Scientist: What surface does the binder cover on this YkgJ family cysteine cluster protein from Candidatus Thermoplasmatota?

The target: MLKFECLFCEKCCYFEDEEEMPVVFEDEVRRLRALRDDLEFVPFGDGRYRWIIRGYCPFFDREKRRCKIHEHKPTSCRIYPLILMGDGNLAISEECEWVKEHPEVKEMEFRELLLVFEDEFRALFRRLLGFVNK

The starting 87-residue minibinder: QALKDLIVILKQILKEINSRKNKSKLKVLLVKVFQKFEEILDEEEDVDDEERELIIDVYVLFWKLLLKLIKLYQNDSSKRKFVIIKF

Modelled complex:
């Protein structure tokens, strides 16, 4: 059975266009600001913020190709290559190297993908369940 | 089995969510059902095809319920390199 396994590429930690930049929740903003004081967030509505990152994420270790803040990662980073869009659609990033190696996932439907990205879906569902109970 | 019980509960919540004005109790129940689901997943080892389909059915029901509960905003642009997942 096919299952996602991160290849440790840098694509989830490099940003050019605003629409690619992470959307984070208010508690995630607080946690990130506790780690660095030079971060920029723009309100996205309803307790969510766009995290403005141009180029490499400040928490990405480019030598080790790893996030420096594993236990503090926002949900958007935990669910990559899954993307939750503002309209409720889910998408898969074509920039992810694992996705490029397994292009068949781009033709799969939601039911087929649930076990391919099971860990990522569990993280997403935990976040959304907490959000609706705020 | 336990997964079938969760499906029954989730289907009942889905049925009631459209008719209730105050959804706070349903939201709390949904969290408790998800916690139980995760416990079942962590304890299961040899999952056969029938169990896999039940697990998928539970995830699908959770997604349907979450979409009804979360406030969504229209996305203005999708010029990224990504593919929309077909439901």

Colleague: Two binder helices lie against the target's C-terminal helices, where Phe110, Phe125 and Leu129 form a hydrophobic face bordered by Arg111, Arg122 and Arg126. The binder's tail pairs with the target strand containing Leu90 and Ile92. All structures and binding effects here are computed, not measured.

Scientist: Is binding enhanced by the D42E mutant?

Colleague: No, it is predicted to be diminished. Asp42, on the binder's second helix, forms a salt bridge with target Arg122. Glutamate makes no steady contact, and binder Glu38 also loses its bridge to that arginine. The longer side chain probably misplaces the charge.

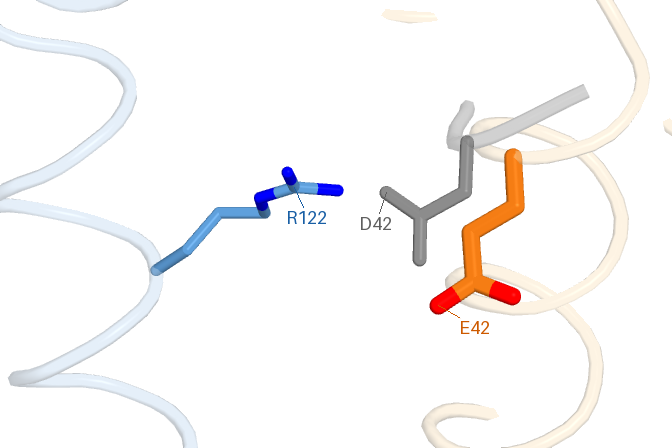
D42E beside target Arg122, with the old side chain gray, the new one orange and target residues blue. The close-ups each come from a single predicted structure, whose polar contacts are dashed; the text counts only contacts that most of the models share.

Scientist: How would you describe the impact of W63S+N75Y+I84Q?

Colleague: Strongly negative, by prediction. Trp63, on the binder's third helix, rests against target Leu90, Phe110 and Phe125; serine loses Leu90. In the binder's loop, Tyr75 gains packing on target Ile83 and Met85, while Gln84 in its strand loses Met85. Removing the large ring is a plausible cause, though it isn't isolated.

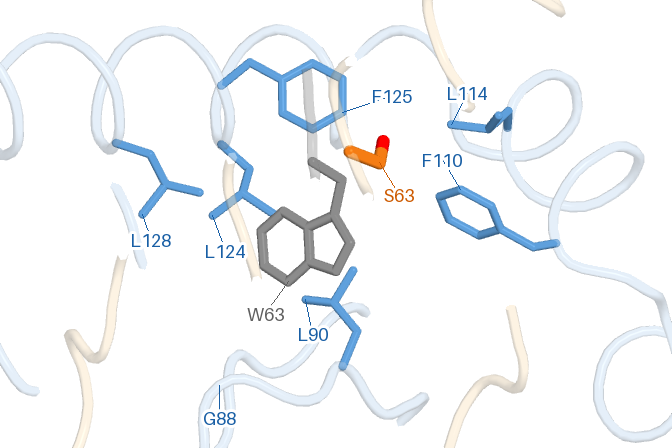
W63S among target residues including Leu90, Phe110 and Phe125.

Scientist: What is the predicted consequence of Q35D+Y73K+K81L?

Colleague: Improvement, so this mutant becomes the current lead. On the second helix, Asp35 bridges to target Arg126, where glutamine had no steady partner. The pose shifts, and binder loop positions 73 and 81 lose their contacts, around target Arg48 and Glu94 respectively. The new bridge may help, but the substitutions share the credit.

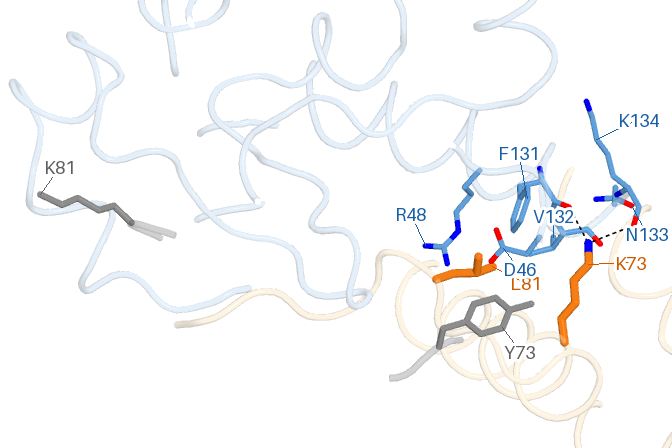
K81L and Y73K, with the old binder laid onto the new pose and target residues including Asp46, Arg48 and Phe131.

Scientist: Briefly, what is the expected effect of adding F82R?

Colleague: It is expected to enhance binding, and is carried forward in the current lead. Binder Phe82 had no steady contact in the previous lead, whereas arginine lies against target Ile83 and Met85, presumably using its long aliphatic stem. The pose shifts again, and binder Leu72 gains a backbone hydrogen bond with target Asp87, so the benefit may be partly indirect.

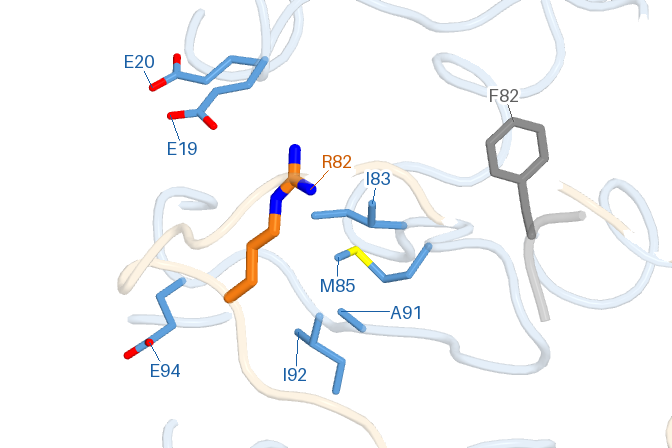
F82R near target Ile83, Met85 and Glu94, with the old binder laid onto the new pose.

Scientist: Does F34Y enhance binding?

Colleague: No, predicted binding falls sharply. Phe34, on the binder's second helix, sits against target Arg122, Phe125, Arg126 and Leu129. Tyrosine loses both arginines, and the neighboring Asp35 bridge disappears. The pocket apparently accommodates a hydroxyl poorly.

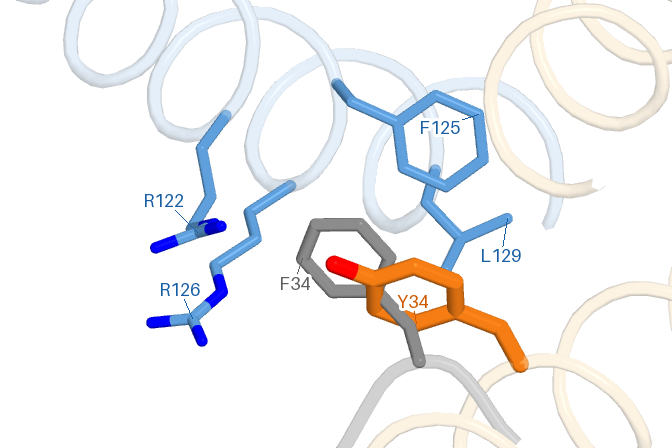
F34Y with target Arg122, Phe125, Arg126 and Leu129.

Scientist: What is the impact of K27R+L69V+I85R?

Colleague: Negative, the model suggests. Binder positions 27 and 69 still touch target Val132, though 27 loses its hydrogen bond to Asn133. In the tail, Ile85 nestles among target Leu90, Ala91, Ile92, Phe110 and Leu113. Arginine abandons them for a salt bridge with Glu94 as the pose shifts, probably a poor trade.

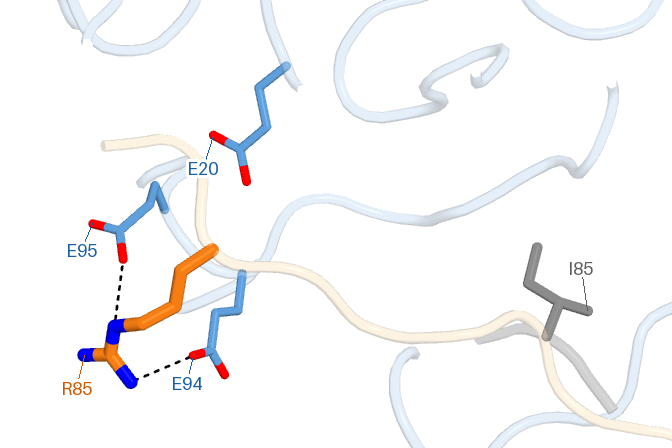
I85R near target Glu20, Glu94 and Glu95, with the old binder laid onto the new pose.

Scientist: And the computed consequence of V31E+D57E+I84L?

Colleague: Decline, and a large one. Binder positions 31 and 84 only graze the target before and after. On the third helix, Asp57 bridges to target Arg111, and glutamate fails to. That may contribute, but it doesn't clearly explain so large a drop.

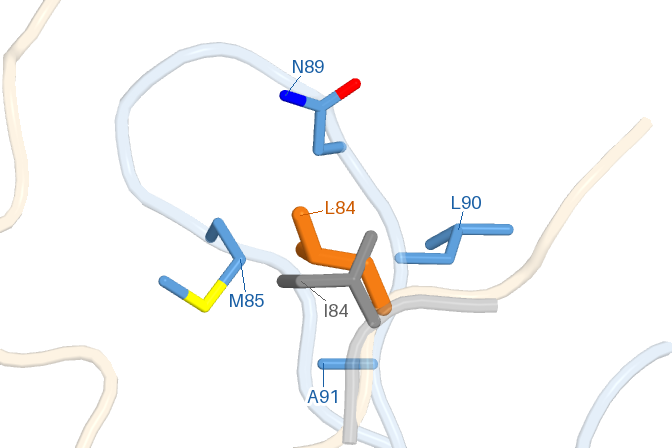
I84L beside target Met85, Asn89, Leu90 and Ala91.

Scientist: What should I expect from I85F?

Colleague: Weaker predicted binding than the current lead. Phenylalanine keeps the backbone bond to target Leu90, but of isoleucine's packing partners only Phe110 remains. This pocket seems to select for shape as well as hydrophobicity.

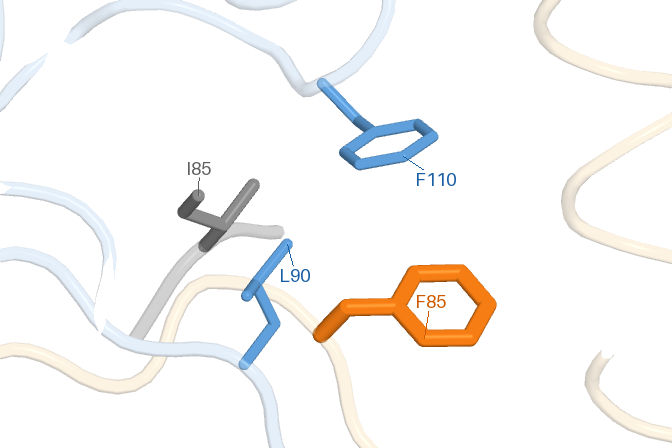
I85F with target Leu90 and Phe110, with the old binder laid onto the new pose.

Scientist: Is binding enhanced by L81N?

Colleague: No, it is essentially unaltered in the prediction, and the current lead stands. There, binder Leu81 has a backbone bond to target Glu94 and touches Glu95. Asparagine keeps both and adds hydrogen bonds to Glu20 and Glu95, which perhaps gain little in competition with water.

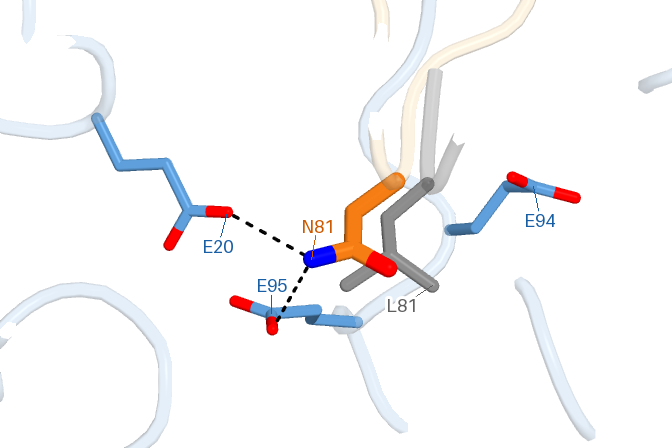
L81N near target Glu20, Glu94 and Glu95.

Scientist: How would you describe the impact of V31F?

Colleague: Negative, going by the model. Binder Val31 just brushes target Arg126, Leu129 and Asn133. Phenylalanine packs against Leu129, but elsewhere binder Tyr59 loses its hydrogen bond to target Glu118, and binder Leu72 its bond to Asp87. The local contacts don't explain the drop.

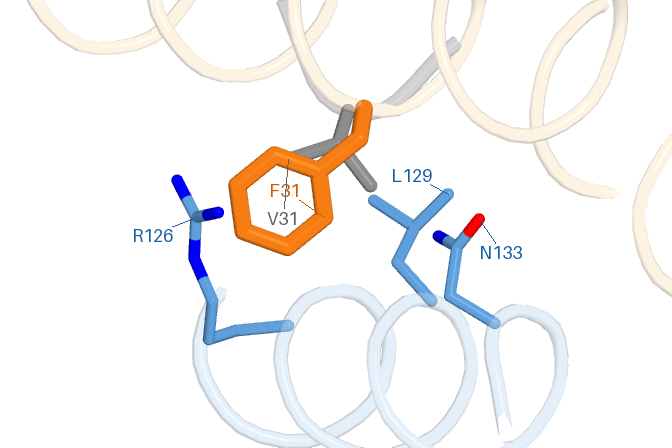
V31F beside target Arg126, Leu129 and Asn133.

Scientist: A verdict on the predicted consequence of D35K?

Colleague: Decline. Binder Asp35 pairs with target Arg126, while lysine finds no steady partner. Putting a positive charge by this arginine-rich stretch probably replaces attraction with repulsion.

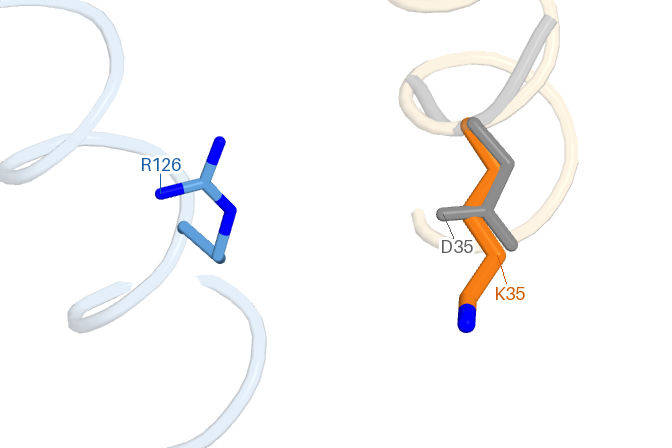
D35K and target Arg126.

Scientist: In short, what is the expected effect of D57L?

Colleague: It is expected to diminish binding. Leucine cannot make the salt bridge to target Arg111, and binder Tyr59 loses its hold on target Glu118. Since glutamate also missed the bridge, the site appears to need both aspartate's charge and its length.

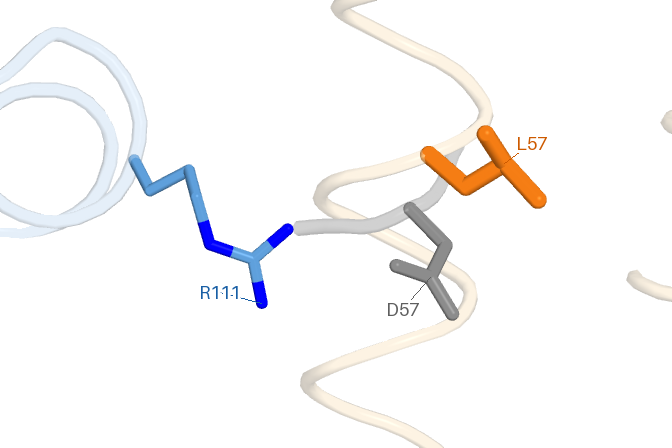
D57L and target Arg111.

Scientist: Does V31S+F62L+L72A enhance binding?

Colleague: No, it is predicted to weaken it. Binder Ser31 remains marginal, and Leu62, on the third helix, keeps target Phe125 but loses Leu129. In the loop, Ala72 gives up leucine's contacts with target Arg48, Leu84, Asp87 and Phe131. The pose shifts, and the smaller side chains may together leave the interface underfilled.

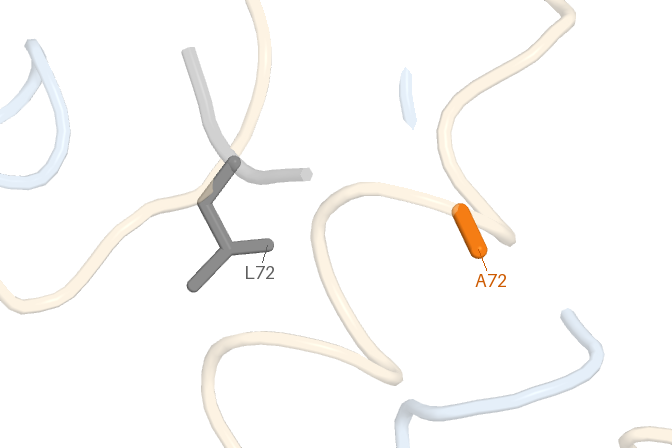
L72A, with the old binder laid onto the new pose and no target residue close enough to draw.

Scientist: What is the impact of L72R?

Colleague: Negative, in the prediction. Arginine forms a hydrogen bond to target Asn89 but loses leucine's packing and the backbone bond to Asp87. Binder Ile70 also leaves target Phe131. This loop seems to depend on a hydrophobic anchor.

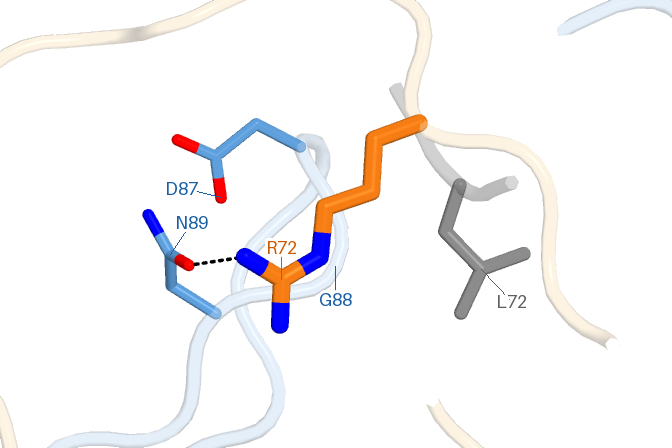
L72R beside target Asp87, Gly88 and Asn89.

Scientist: And a verdict on the modelled consequence of R52Y+K79F+R82M?

Colleague: Decline, by a wide margin. On the binder's third helix, Tyr52 keeps target Leu115 but loses Met1. In the tail, Phe79 gains target Met85, and Met82 touches more of the target than arginine did. Yet binder Leu72 loses target Leu84 and Asp87. The added contacts evidently don't compensate, and no single substitution can be blamed.

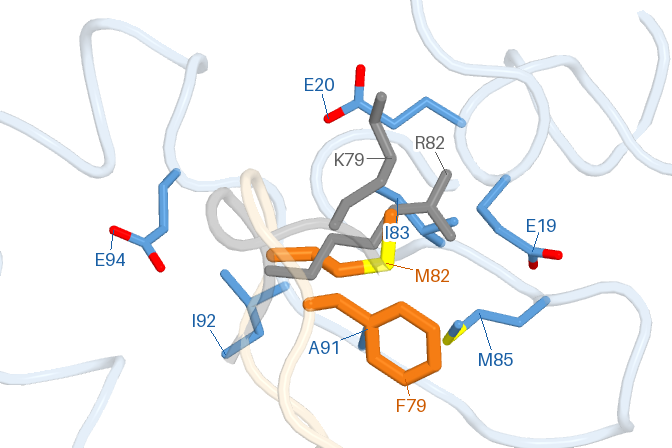
R82M and K79F near target Glu19, Glu20, Ile83 and Met85.

Scientist: What effect is expected from K27G+L67R+L69I?

Colleague: It is expected to diminish binding. Binder Gly27 loses lysine's packing and hydrogen bond with target Val132. On the third helix, Arg67 only skims target Gly88, where leucine packed, while Ile69 retains Val132. Either loss could matter.

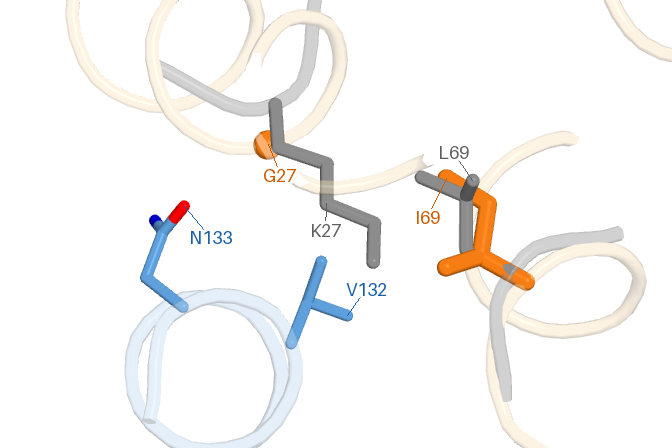
K27G and L69I with target Val132 and Asn133.

Scientist: Which design comes out best overall?

Colleague: The one carrying Q35D+Y73K+K81L+F82R. It is predicted to bind far better than the start, with a confidently modelled interface. In this pose, binder Lys73 does find partners, in target Phe44, Asp46 and Arg48.

Its sequence: QALKDLIVILKQILKEINSRKNKSKLKVLLVKVFDKFEEILDEEEDVDDEERELIIDVYVLFWKLLLKLIKLKQNDSSKRLRVIIKF

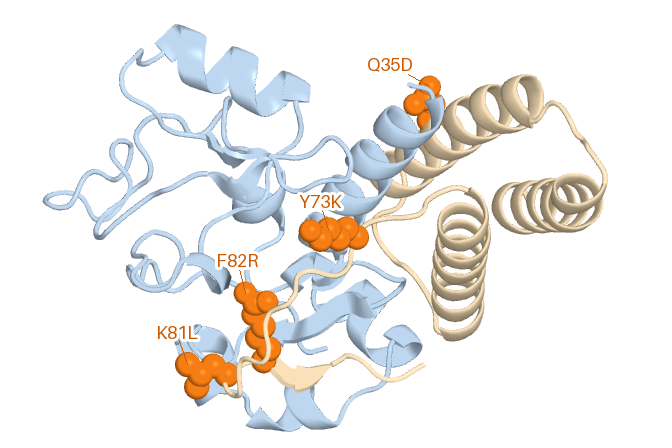
The whole final complex, with the target pale blue, the binder pale orange and side chains that differ from the start as orange spheres.

Scientist: So what does this target want from a binder?

Colleague: The predictions favor a closely fitted hydrophobic core. Binder Phe34 and Phe62 cover target Phe125 and Leu129, and Trp63 spans Leu90, Phe110 and Phe125, though only Phe34 is varied alone. Around that core, they favor aspartates at binder positions 35, 42 and 57, facing target Arg126, Arg122 and Arg111.

They also favor leucine anchoring the binder's loop at 72, arginine at 82, and isoleucine at 85, where the tail pairs with the target's strand. Position 81 accepts leucine or asparagine. They disfavor lengthening or removing those aspartates, adding a hydroxyl at 34, placing an aromatic ring at 31 or 85, and trading hydrophobic anchors for charged side chains.